# Design notebook: a minibinder against a bAvd family protein

The target is the diversity-generating retroelement protein bAvd family protein from Bacteroidales, possibly one domain of it.

Target sequence: MRDFRKFDFWEDGISFSVKINKLTSSFPIEERFALADQLRRSASSIPSNIAEGAGRGTIADFSHFMDVAIGSSYEAETQLIIAQRSGYIREKETEPLIADLQSLQRRIVAFKKSLHRK

Starting design, the first parent: GDDDDDDDDDEKEEIRRRINEDLNIIQAALRFLFRYGGKNTEFLKNVVKAFKIEDEKERKEFLKKKFKNDKVAIVALQLIFEDLKEVAELRKEL

Modelled complex:
Amino acid sequence: MRDFRKFDFWEDGISFSVKINKLTSSFPIEERFALADQLRRSASSIPSNIAEGAGRGTIADFSHFMDVAIGSSYEAETQLIIAQRSGYIREKETEPLIADLQSLQRRIVAFKKSLHRK
Amino acid sequence: GDDDDDDDDDEKEEIRRRINEDLNIIQAALRFLFRYGGKNTEFLKNVVKAFKIEDEKERKEFLKKKFKNDKVAIVALQLIFEDLKEVAELRKEL
């Protein structure tokens, strides 16, 4: 079954992206096309690359897109840390989002390993 | 040895995992800065100059001076140098 919508990490990637869209609306206007834009793109790339990989015909291609999704998750995490330390959002707001990303990272890695059967 | 080798391998694997996480964040912060600076060559030159300053206190003062009013750039660079320092410390444990 190659229905990416049945992957719970894809669902969680969508949820994360929605949370980021809401969060970044509170950023200063000068960041609309800078930090806010980069963070939104990084967030949406996670589920997009999971879906793209699921549409490919080989395990190698699928695994590659899982790597891209993992990379996007590290970009989103880093941009959240920068935003928090820049004072745009509070640690109370970023902690659960970073925890979500770290959980997502672990599950994507585990799924990628299962594609190769160990 | 089985027992000591097993514990040592687990501990070193955790250290390698933490190093890998820090390196991924460093790479992401550098990519962010590259996109953030765009075509601003003076911005890029100052980023390169920061990496040439070995003294941590001197480097922090350089960042505050050259990137004043650019809080995002200062924060991103400080994050990179903090994580580079942690990677160096963790590598000593291997």
């Amino acid at each position: 079954m190659r229905d990416f919508r049945k992957f719970d990490f894809w669902e969680d990637g969508i949820s994360f992206s929605v949370k980021i869209n809401k969060l970044t609306s509170s950023f200063p206007i000068e960041e609309r096309f800078a930090l806010a834009d980069q963070l939104r793109r990084s967030a949406s790339s996670i589920p997009s690359n999971i879906a793209e990989g699921a549409g490919r015909g080989t395990i190698a291609d699928f695994s590659h897109f899982m790597d891209v999704a993992i990379g996007s998750s590290y970009e989103a995490e880093t941009q959240l840390i920068i935003a928090q330390r820049s004072g745009y959002i509070r640690e109370k707001e970023t902690e659960p989002l970073i925890a979500d990303l770290q959980s997502l990272q672990r599950r994507i890695v585990a799924f990628k390993k299962s594609l190769h059967r160990k | 040895g089985d027992d000591d080798d097993d514990d040592d391998d687990d501990e070193k694997e955790e250290i390698r995992r933490r190093i890998n996480e820090d390196l991924n964040i460093i790479q992401a912060a550098l990519r962010f800065l590259f996109r953030y600076g765009g075509k601003n060559t003076e911005f890029l030159k100052n980023v390169v100059k920061a990496f040439k300053i070995e003294d941590e206190k001197e480097r922090k003062e350089f960042l505050k001076k050259k990137f004043k009013n650019d809080k995002v750039a200062i924060v991103a660079l400080q994050l990179i140098f903090e994580d580079l320092k942690e990677v160096a410390e963790l590598r000593k444990e291997l």

Every structure, contact and binding outcome below is computed, not measured in a laboratory.

## 1. E21->H + R31->K + E42->K

The first design changes three charged residues. In the binder's helix 1, E21 only grazes the target's Y74, while R31 forms a salt bridge with the target's E75. E42, in helix 2, has no lasting contact with the target.

Relative to the parent, E21->H + R31->K + E42->K is predicted to make the interaction with the target stronger. This design becomes the parent.

H21 now packs against Y74 and hydrogen-bonds to the target's E77. K31 keeps the salt bridge to E75, and K42 still touches nothing. K71 in helix 4 loses its hydrogen bond to the backbone of the target's S86. A likely reason for the gain is that E21 placed a negative charge near the acidic E77, and histidine removes it. The three mutations came together, so the credit can't be assigned.

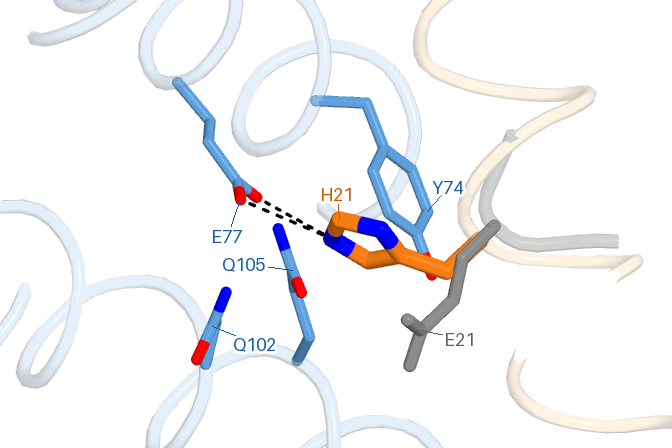
Close-up of E21->H, with the old side chain in gray, the new one in orange and the target's Y74, E77, Q102 and Q105 in blue. Here and below, any dashes link polar atoms that lie close in one sampled model; the text goes by what most predictions agree on, which may be fewer bonds.

## 2. I25->L + K71->F + E82->M

I25, in helix 1, packs on the target's E77 and T78. K71 and E82 are both in helix 4: K71 rests against the target's S86, and E82 forms a salt bridge with the target's R85.

Flagging I25->L + K71->F + E82->M: predicted to be much looser than the parent, which stays in place.

The model can't place this complex with confidence, so the new contacts are unknown. One plausible contributor is M82, which has no charge to pair with R85. Nothing here separates it from the other two mutations.

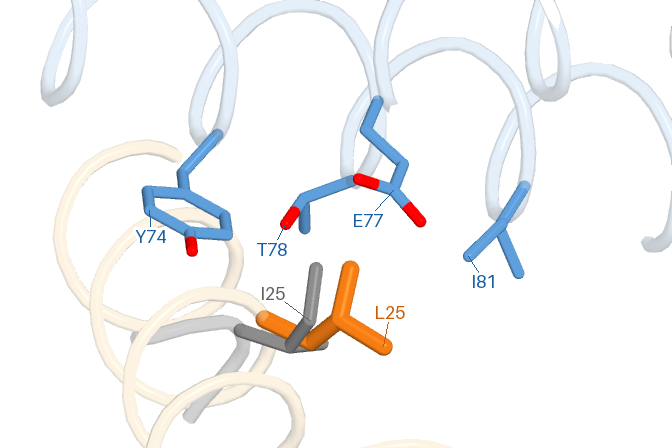
Close-up of I25->L, laid onto the earlier design's pose, with the target's Y74, E77, T78 and I81.

## 3. H21->L + L79->F + E82->K

H21 packs on the target's Y74 and hydrogen-bonds to E77. In helix 4, L79 packs on the target's I81, and E82 holds R85 through a salt bridge.

Relative to the parent, H21->L + L79->F + E82->K is predicted to make the binder a much poorer binder of the target. The parent is unchanged.

Again the modelled complex has no trustworthy placement, so no new contacts can be read from it. E82->K probably hurts, since it swaps an attractive charge for one that repels R85, but three mutations share the result.

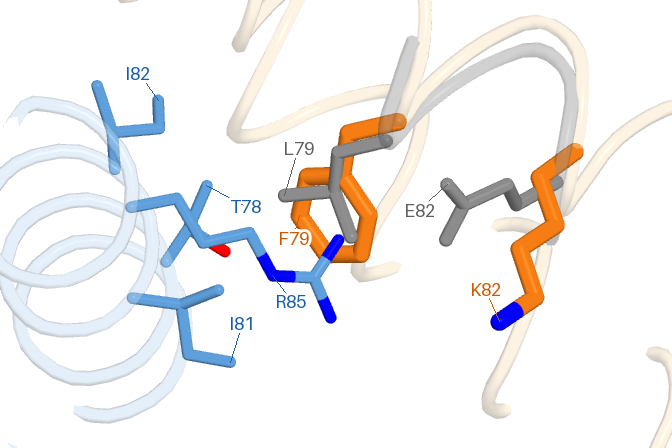
Close-up of L79->F and E82->K, with the target's T78, I81, I82 and R85.

## 4. A28->E + K31->L

Both positions are in helix 1. A28 is a small residue packed against the target's E75 and T78, and K31 forms a salt bridge with the same E75.

Should A28->E + K31->L be adopted, the target is predicted to be held much more weakly. The parent stays.

The position of the complex is uncertain here too. The likely trouble is charge: E28 would bring a negative group towards E75, while L31 gives up the positive one that paired with it. The design doesn't show which matters more.

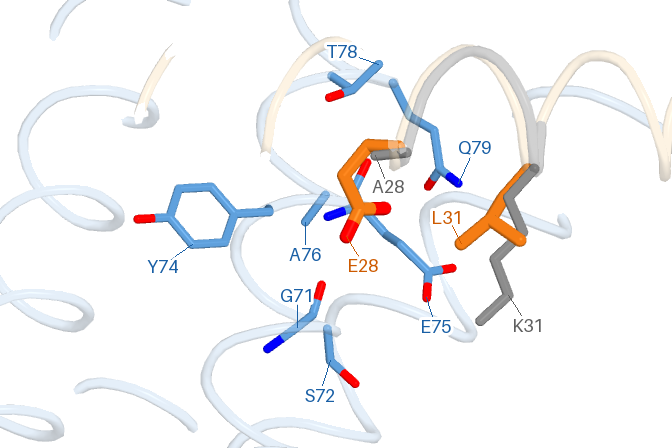
Close-up of A28->E and K31->L, laid onto the earlier design's pose, with the target's G71, S72, Y74, E75, A76, T78 and Q79.

## 5. N20->Y + V75->I + L79->F

N20, in helix 1, has only a slight contact with the target's Y74. In helix 4, V75 packs on the target's I82 and R85, and L79 packs on I81.

Relative to the parent, N20->Y + V75->I + L79->F is predicted to make the interaction with the target much weaker. The parent stays.

Y20 finds no lasting contact. I75 touches R85 and S86 but loses I82, while F79 keeps I81 and adds R85. Across the interface, I25 and A28 both lose T78. The larger side chains in helix 4 may disturb a close fit, though the three mutations can't be told apart.

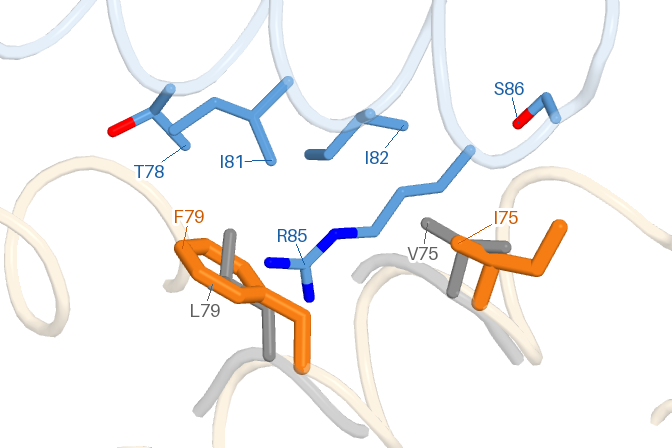
Close-up of L79->F and V75->I, with the target's T78, I81, I82, R85 and S86.

## 6. R17->W + R35->A

R17 lies in helix 1 without a steady target contact. R35, further along the same helix, packs on the target's Q38 and forms a salt bridge with E75.

Flagging R17->W + R35->A: predicted to be about as tight as the parent, which is kept.

W17 packs on the target's Q102 and R106, E14 gains a salt bridge with R106, and H21 adds packing on E77 and Q102. Against that, A35 loses both of R35's contacts, and I25 loses T78. The gains from a large aromatic side chain may be offset by these losses.

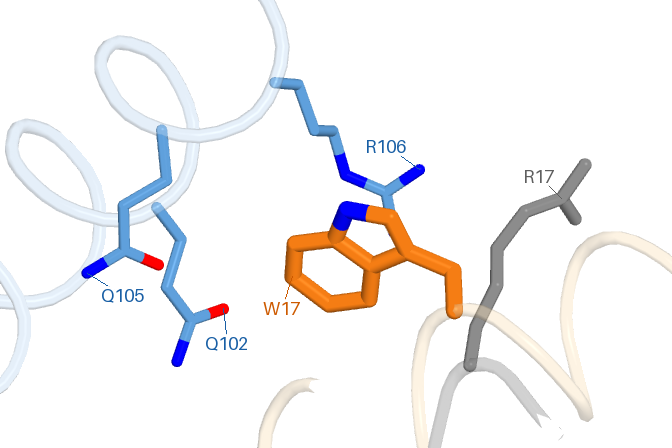
Close-up of R17->W, with the target's Q102, Q105 and R106.

## 7. A28->G + R35->K

A28 packs on the target's E75 and T78. R35 packs on Q38 and forms a salt bridge with E75.

Relative to the parent, A28->G + R35->K is predicted to make the binder a much poorer binder of the target. The parent stays.

K35 reproduces both of the arginine's contacts. G28 is left with only slight contact to E75 and T78, even as H21 gains packing on E77 and I25's backbone gains a hydrogen bond to T78. Glycine has no side chain to pack and tends to loosen a helix, so A28->G is the likelier culprit, though not a proven one.

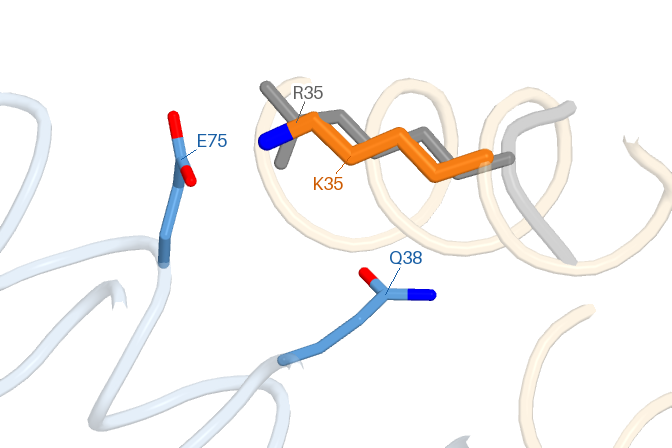
Close-up of R35->K, with the target's Q38 and E75.

## 8. R17->W + D70->F

R17 is again the parent's residue, with no steady contact. D70 is in a loop and doesn't touch the target either.

Should R17->W + D70->F be adopted, the target is predicted to be held more tightly. This design becomes the parent.

W17 packs on the target's Q105, R106 and V109. E14 forms a salt bridge with R106, and Y36 gains a hydrogen bond to the target's E31. F70 still makes no contact. The broad aromatic surface of W17 probably helps, but the same mutation brought no clear gain alongside R35->A, so a share for D70->F can't be excluded.

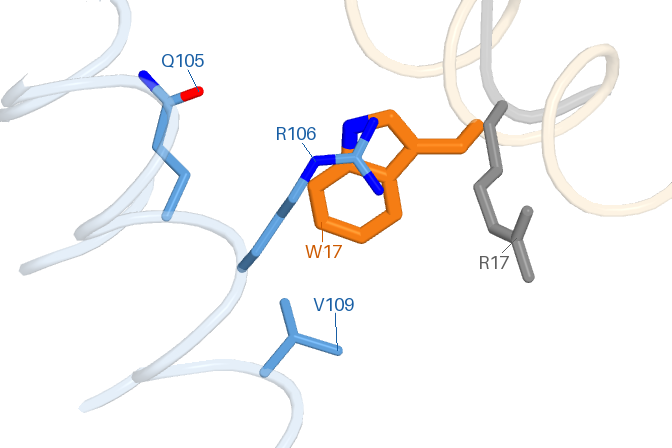
Close-up of R17->W, with the target's Q105, R106 and V109.

## 9. D3->G + K71->P + V75->A

D3 is in a loop, away from the target. In helix 4, K71 has a marginal contact with the target's S86, and V75 packs on I82 and R85.

Relative to the parent, D3->G + K71->P + V75->A is predicted to make the interaction with the target neither clearly stronger nor clearly weaker. The parent stays.

G3 touches nothing, and P71 lies lightly against S86 and Y88. A75 keeps I82 but loses R85. V72 gains I82, while I25 loses T78. Alanine is smaller than valine but still nonpolar, which may be why the change is tolerated.

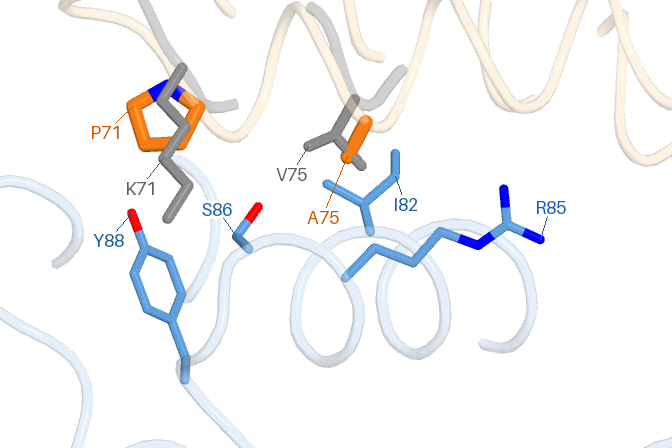
Close-up of V75->A and K71->P, with the target's I82, R85, S86 and Y88.

## 10. H21->L + Y36->R

H21 packs on the target's Y74 and hydrogen-bonds to E77. Y36, also in helix 1, hydrogen-bonds to the target's E31 and packs on E31 and A34.

Flagging H21->L + Y36->R: predicted to be looser than the parent, which stays.

R36 makes a salt bridge with E31 and still packs on A34. L21 keeps Y74 but, being nonpolar, can't replace the hydrogen bond to E77. N20 gains a hydrogen bond to Y74, and I25 loses E77. The new salt bridge evidently doesn't make up for the rest, and the loss at position 21 is one likely reason.

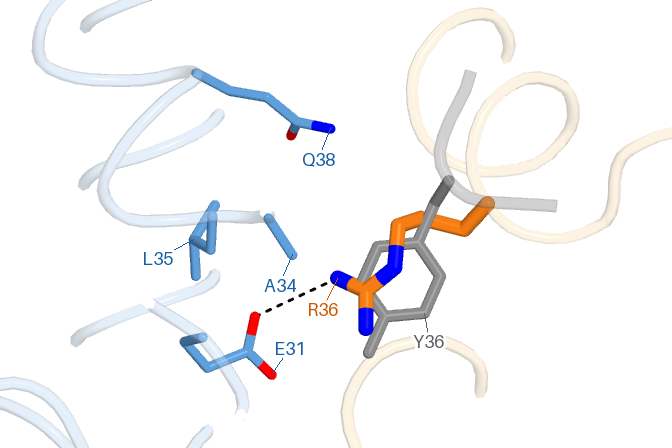
Close-up of Y36->R, with the target's E31, A34, L35 and Q38.

## 11. H21->I + A28->S + F32->L

All three positions are in helix 1. H21 packs on Y74 and hydrogen-bonds to E77, A28 packs on E75 and T78, and F32 packs on the target's L35, Q38 and I82.

Relative to the parent, H21->I + A28->S + F32->L is predicted to make the binder a much poorer binder of the target. The parent stays.

I21 keeps Y74 but not the bond to E77. S28 keeps both its contacts, and L32 loses Q38. N20 and R35 gain hydrogen bonds to Y74 and Q38, and L79 reaches I82, but I25 loses E77 and A76 loses I82. Replacing the large aromatic F32 with a smaller side chain probably costs packing, though the blame is shared.

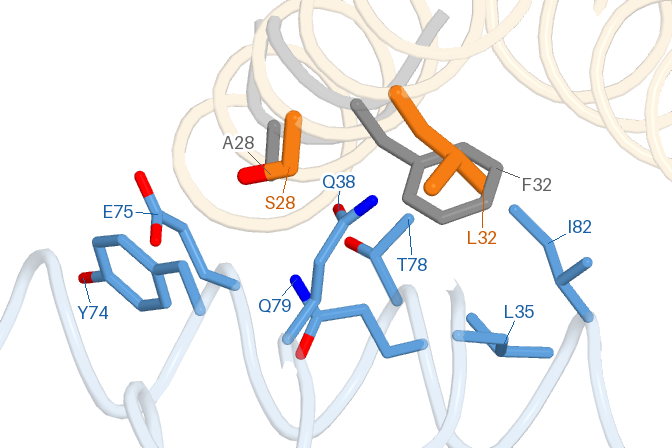
Close-up of F32->L and A28->S, with the target's L35, Q38, Y74, E75, T78, Q79 and I82.

## 12. A73->G + E82->D

Both positions are in helix 4. A73 has no steady target contact, and E82 forms the salt bridge with R85.

Should A73->G + E82->D be adopted, the target is predicted to be held more weakly. The parent stays.

D82 keeps the salt bridge, and G73 touches nothing, as before. H21 gains Q102 and V72 gains I82, while I25 loses T78 and R35 loses Q38. These contacts don't clearly explain the result. A glycine that makes helix 4 more flexible is one possibility.

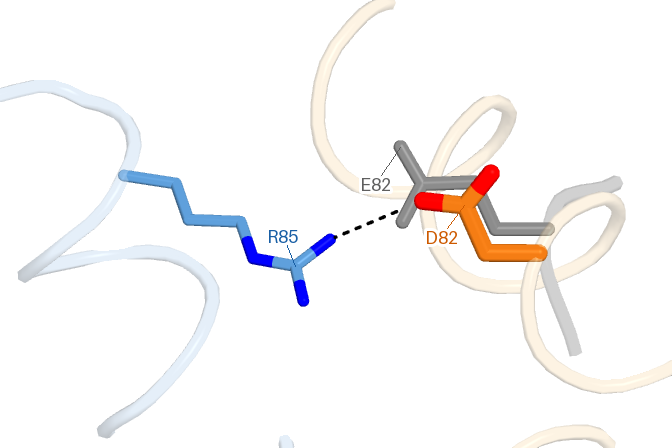
Close-up of E82->D, with the target's R85.

## 13. E14->H + H21->D

E14 and H21 are both in helix 1. E14 forms a salt bridge with the target's R106; H21 packs on Y74 and hydrogen-bonds to E77.

Relative to the parent, E14->H + H21->D is predicted to make the interaction with the target weaker. The parent stays.

H14 has no steady contact. D21 hydrogen-bonds to Y74 but loses E77, and the unchanged W17 loses all its packing on Q105, R106 and V109. F32's backbone gains a hydrogen bond to Q38. Charge offers a likely reason: the design removes a negative group that paired with R106 and adds one near E77.

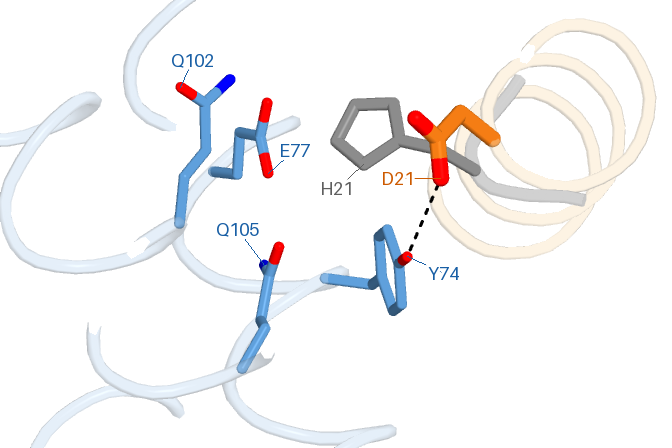
Close-up of H21->D, with the target's Y74, E77, Q102 and Q105.

## 14. W17->R + H21->L + V75->K

W17 packs on the target's Q105, R106 and V109. H21 packs on Y74 and hydrogen-bonds to E77, and V75 packs on I82 and R85.

Flagging W17->R + H21->L + V75->K: predicted to be looser than the parent, which stays.

R17 makes no steady contact, and E14 loses its salt bridge with R106. L21 keeps only Y74, and K75 keeps R85 but not I82. Two new positive charges near the target's arginines probably fit poorly, but the three mutations can't be separated.

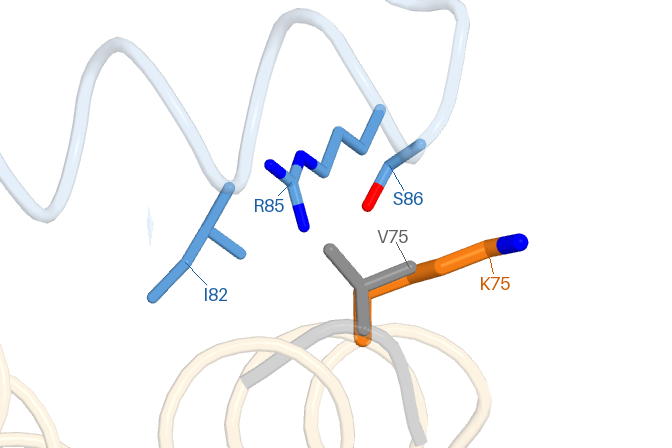
Close-up of V75->K, with the target's I82, R85 and S86.

## 15. N24->Q + L84->K

N24, in helix 1, packs on the target's Y74. L84, in helix 4, has no steady target contact.

Relative to the parent, N24->Q + L84->K is predicted to make the binder a roughly equivalent binder of the target. The parent stays.

Q24 still packs on Y74, and K84 still touches nothing. Asparagine and glutamine are both uncharged and polar, which probably explains why the exchange matters so little.

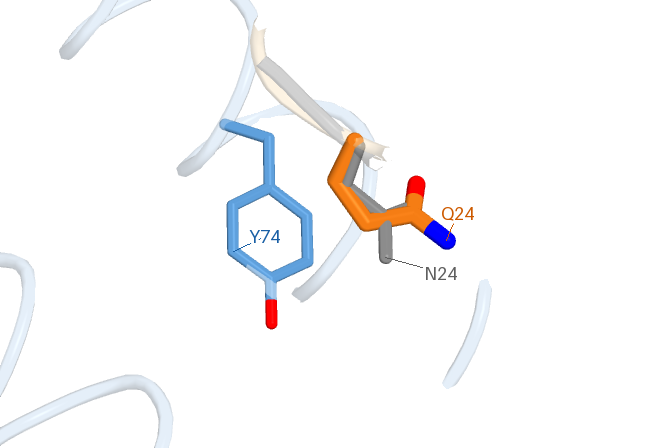
Close-up of N24->Q, with the target's Y74.

## 16. N20->S + R35->F

N20 brushes the target's Y74. R35 packs on Q38 in this parent, without the salt bridge to E75 seen earlier.

Should N20->S + R35->F be adopted, the target is predicted to be held more weakly. The parent stays.

S20 has no steady contact, while F35 still packs on Q38. Nearby, I25 loses T78 and Y36 loses A34. Loss of the arginine's charge is a poor explanation, since R35->A was tolerated in an earlier design. The bulk of phenylalanine may instead disturb its neighbors.

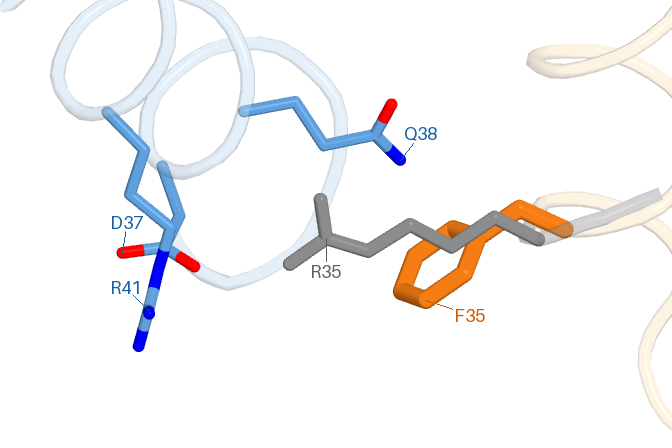
Close-up of R35->F, with the target's D37, Q38 and R41.

## 17. W17->A + V72->D + L79->V

W17 packs on Q105, R106 and V109. In helix 4, V72 packs on the target's Y88, and L79 packs on I81.

Relative to the parent, W17->A + V72->D + L79->V is predicted to make the interaction with the target much weaker. The parent stays.

A17 makes no steady contact, and E14 loses R106. D72 packs on I82 and Y88 and hydrogen-bonds to S86 and Y88, but lies close to the target's E31, which has the same charge. V79 touches R85 instead of I81. I25 loses T78, and Y36 loses its hydrogen bond to E31. Repulsion at D72 and lost packing at A17 probably both contribute.

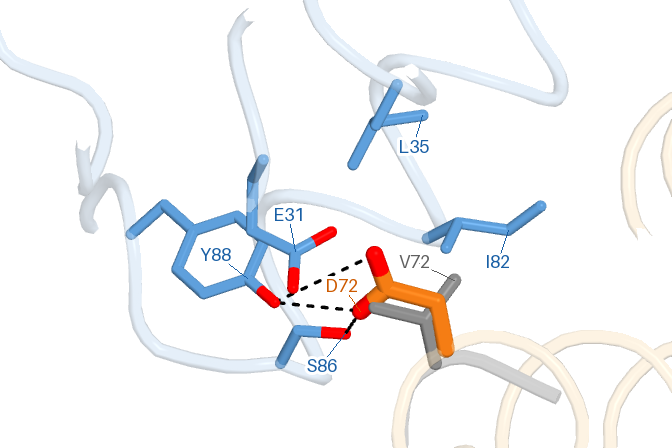
Close-up of V72->D, with the target's E31, L35, I82, S86 and Y88.

## 18. R35->A + K60->E + V75->A

R35 packs on the target's Q38. K60, in helix 3, has no steady target contact, and V75 packs on I82 and R85.

Flagging R35->A + K60->E + V75->A: predicted to be about as tight as the parent, which stays.

A35 retains a faint contact with Q38, E60 touches nothing, and A75 keeps both I82 and R85. V72 gains I82, and I25 loses T78. The small nonpolar side chain at 75 seems to be enough for that contact.

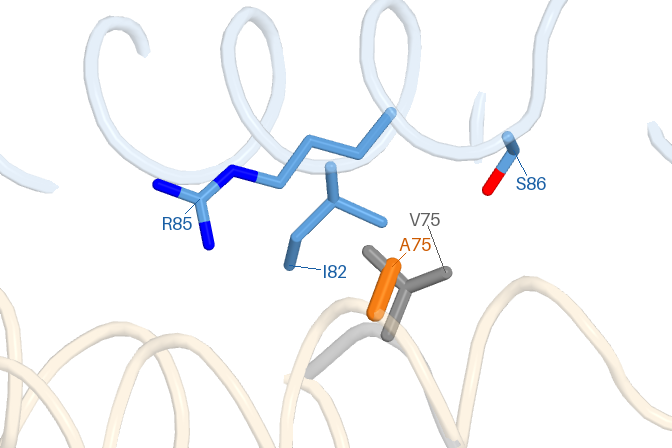
Close-up of V75->A, with the target's I82, R85 and S86.

## The best design and what the target wants

The overall best is the design from entry 8, which carries E21->H, R31->K, E42->K, R17->W and D70->F. It is predicted to bind far better than the starting design, and its modelled interface is confident.

Final design: GDDDDDDDDDEKEEIRWRINHDLNIIQAALKFLFRYGGKNTKFLKNVVKAFKIEDEKERKEFLKKKFKNFKVAIVALQLIFEDLKEVAELRKEL

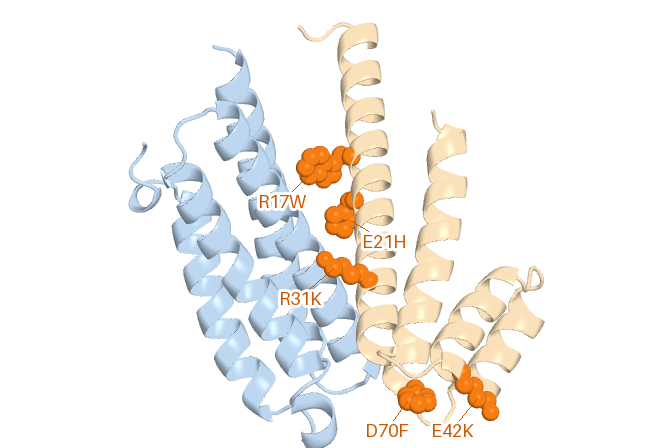
The whole final complex, with the target in pale blue, the binder in pale orange and the side chains that differ from the start as orange spheres.

The predictions favor a binder that lays helices 1 and 4 against the target and matches its charges. In helix 1, they favor a broad aromatic at 17, beside the target's Q105, R106 and V109, with an acidic residue at 14 to pair with R106. Position 21 suits histidine, which packs on Y74 and hydrogen-bonds to E77. Leucine, isoleucine and aspartate there all appeared in weaker designs, though always with other mutations.

Position 28 seems to want alanine: glutamate, glycine and serine each came in much weaker designs. A positive residue at 31 suits the target's E75, and an aromatic at 32 suits L35, Q38 and I82. Position 24 accepts either polar amide. Position 35 is more forgiving, since alanine was tolerated twice, but phenylalanine came with a loss.

In helix 4, position 75 accepts valine or alanine, whereas designs with isoleucine or lysine fared worse. Leucine looks best at 79 and a nonpolar residue at 72. Glutamate at 82 pairs with R85. Every design that replaced it was weaker, even the one where aspartate kept the salt bridge, but A73->G came with that one.

The things to avoid are negative charge near the target's E31, E75 and E77, positive charge near R85 and R106, and extra bulk where the helices already fit closely. Most of these lessons come from combined mutations, so single changes would be the natural way to test them.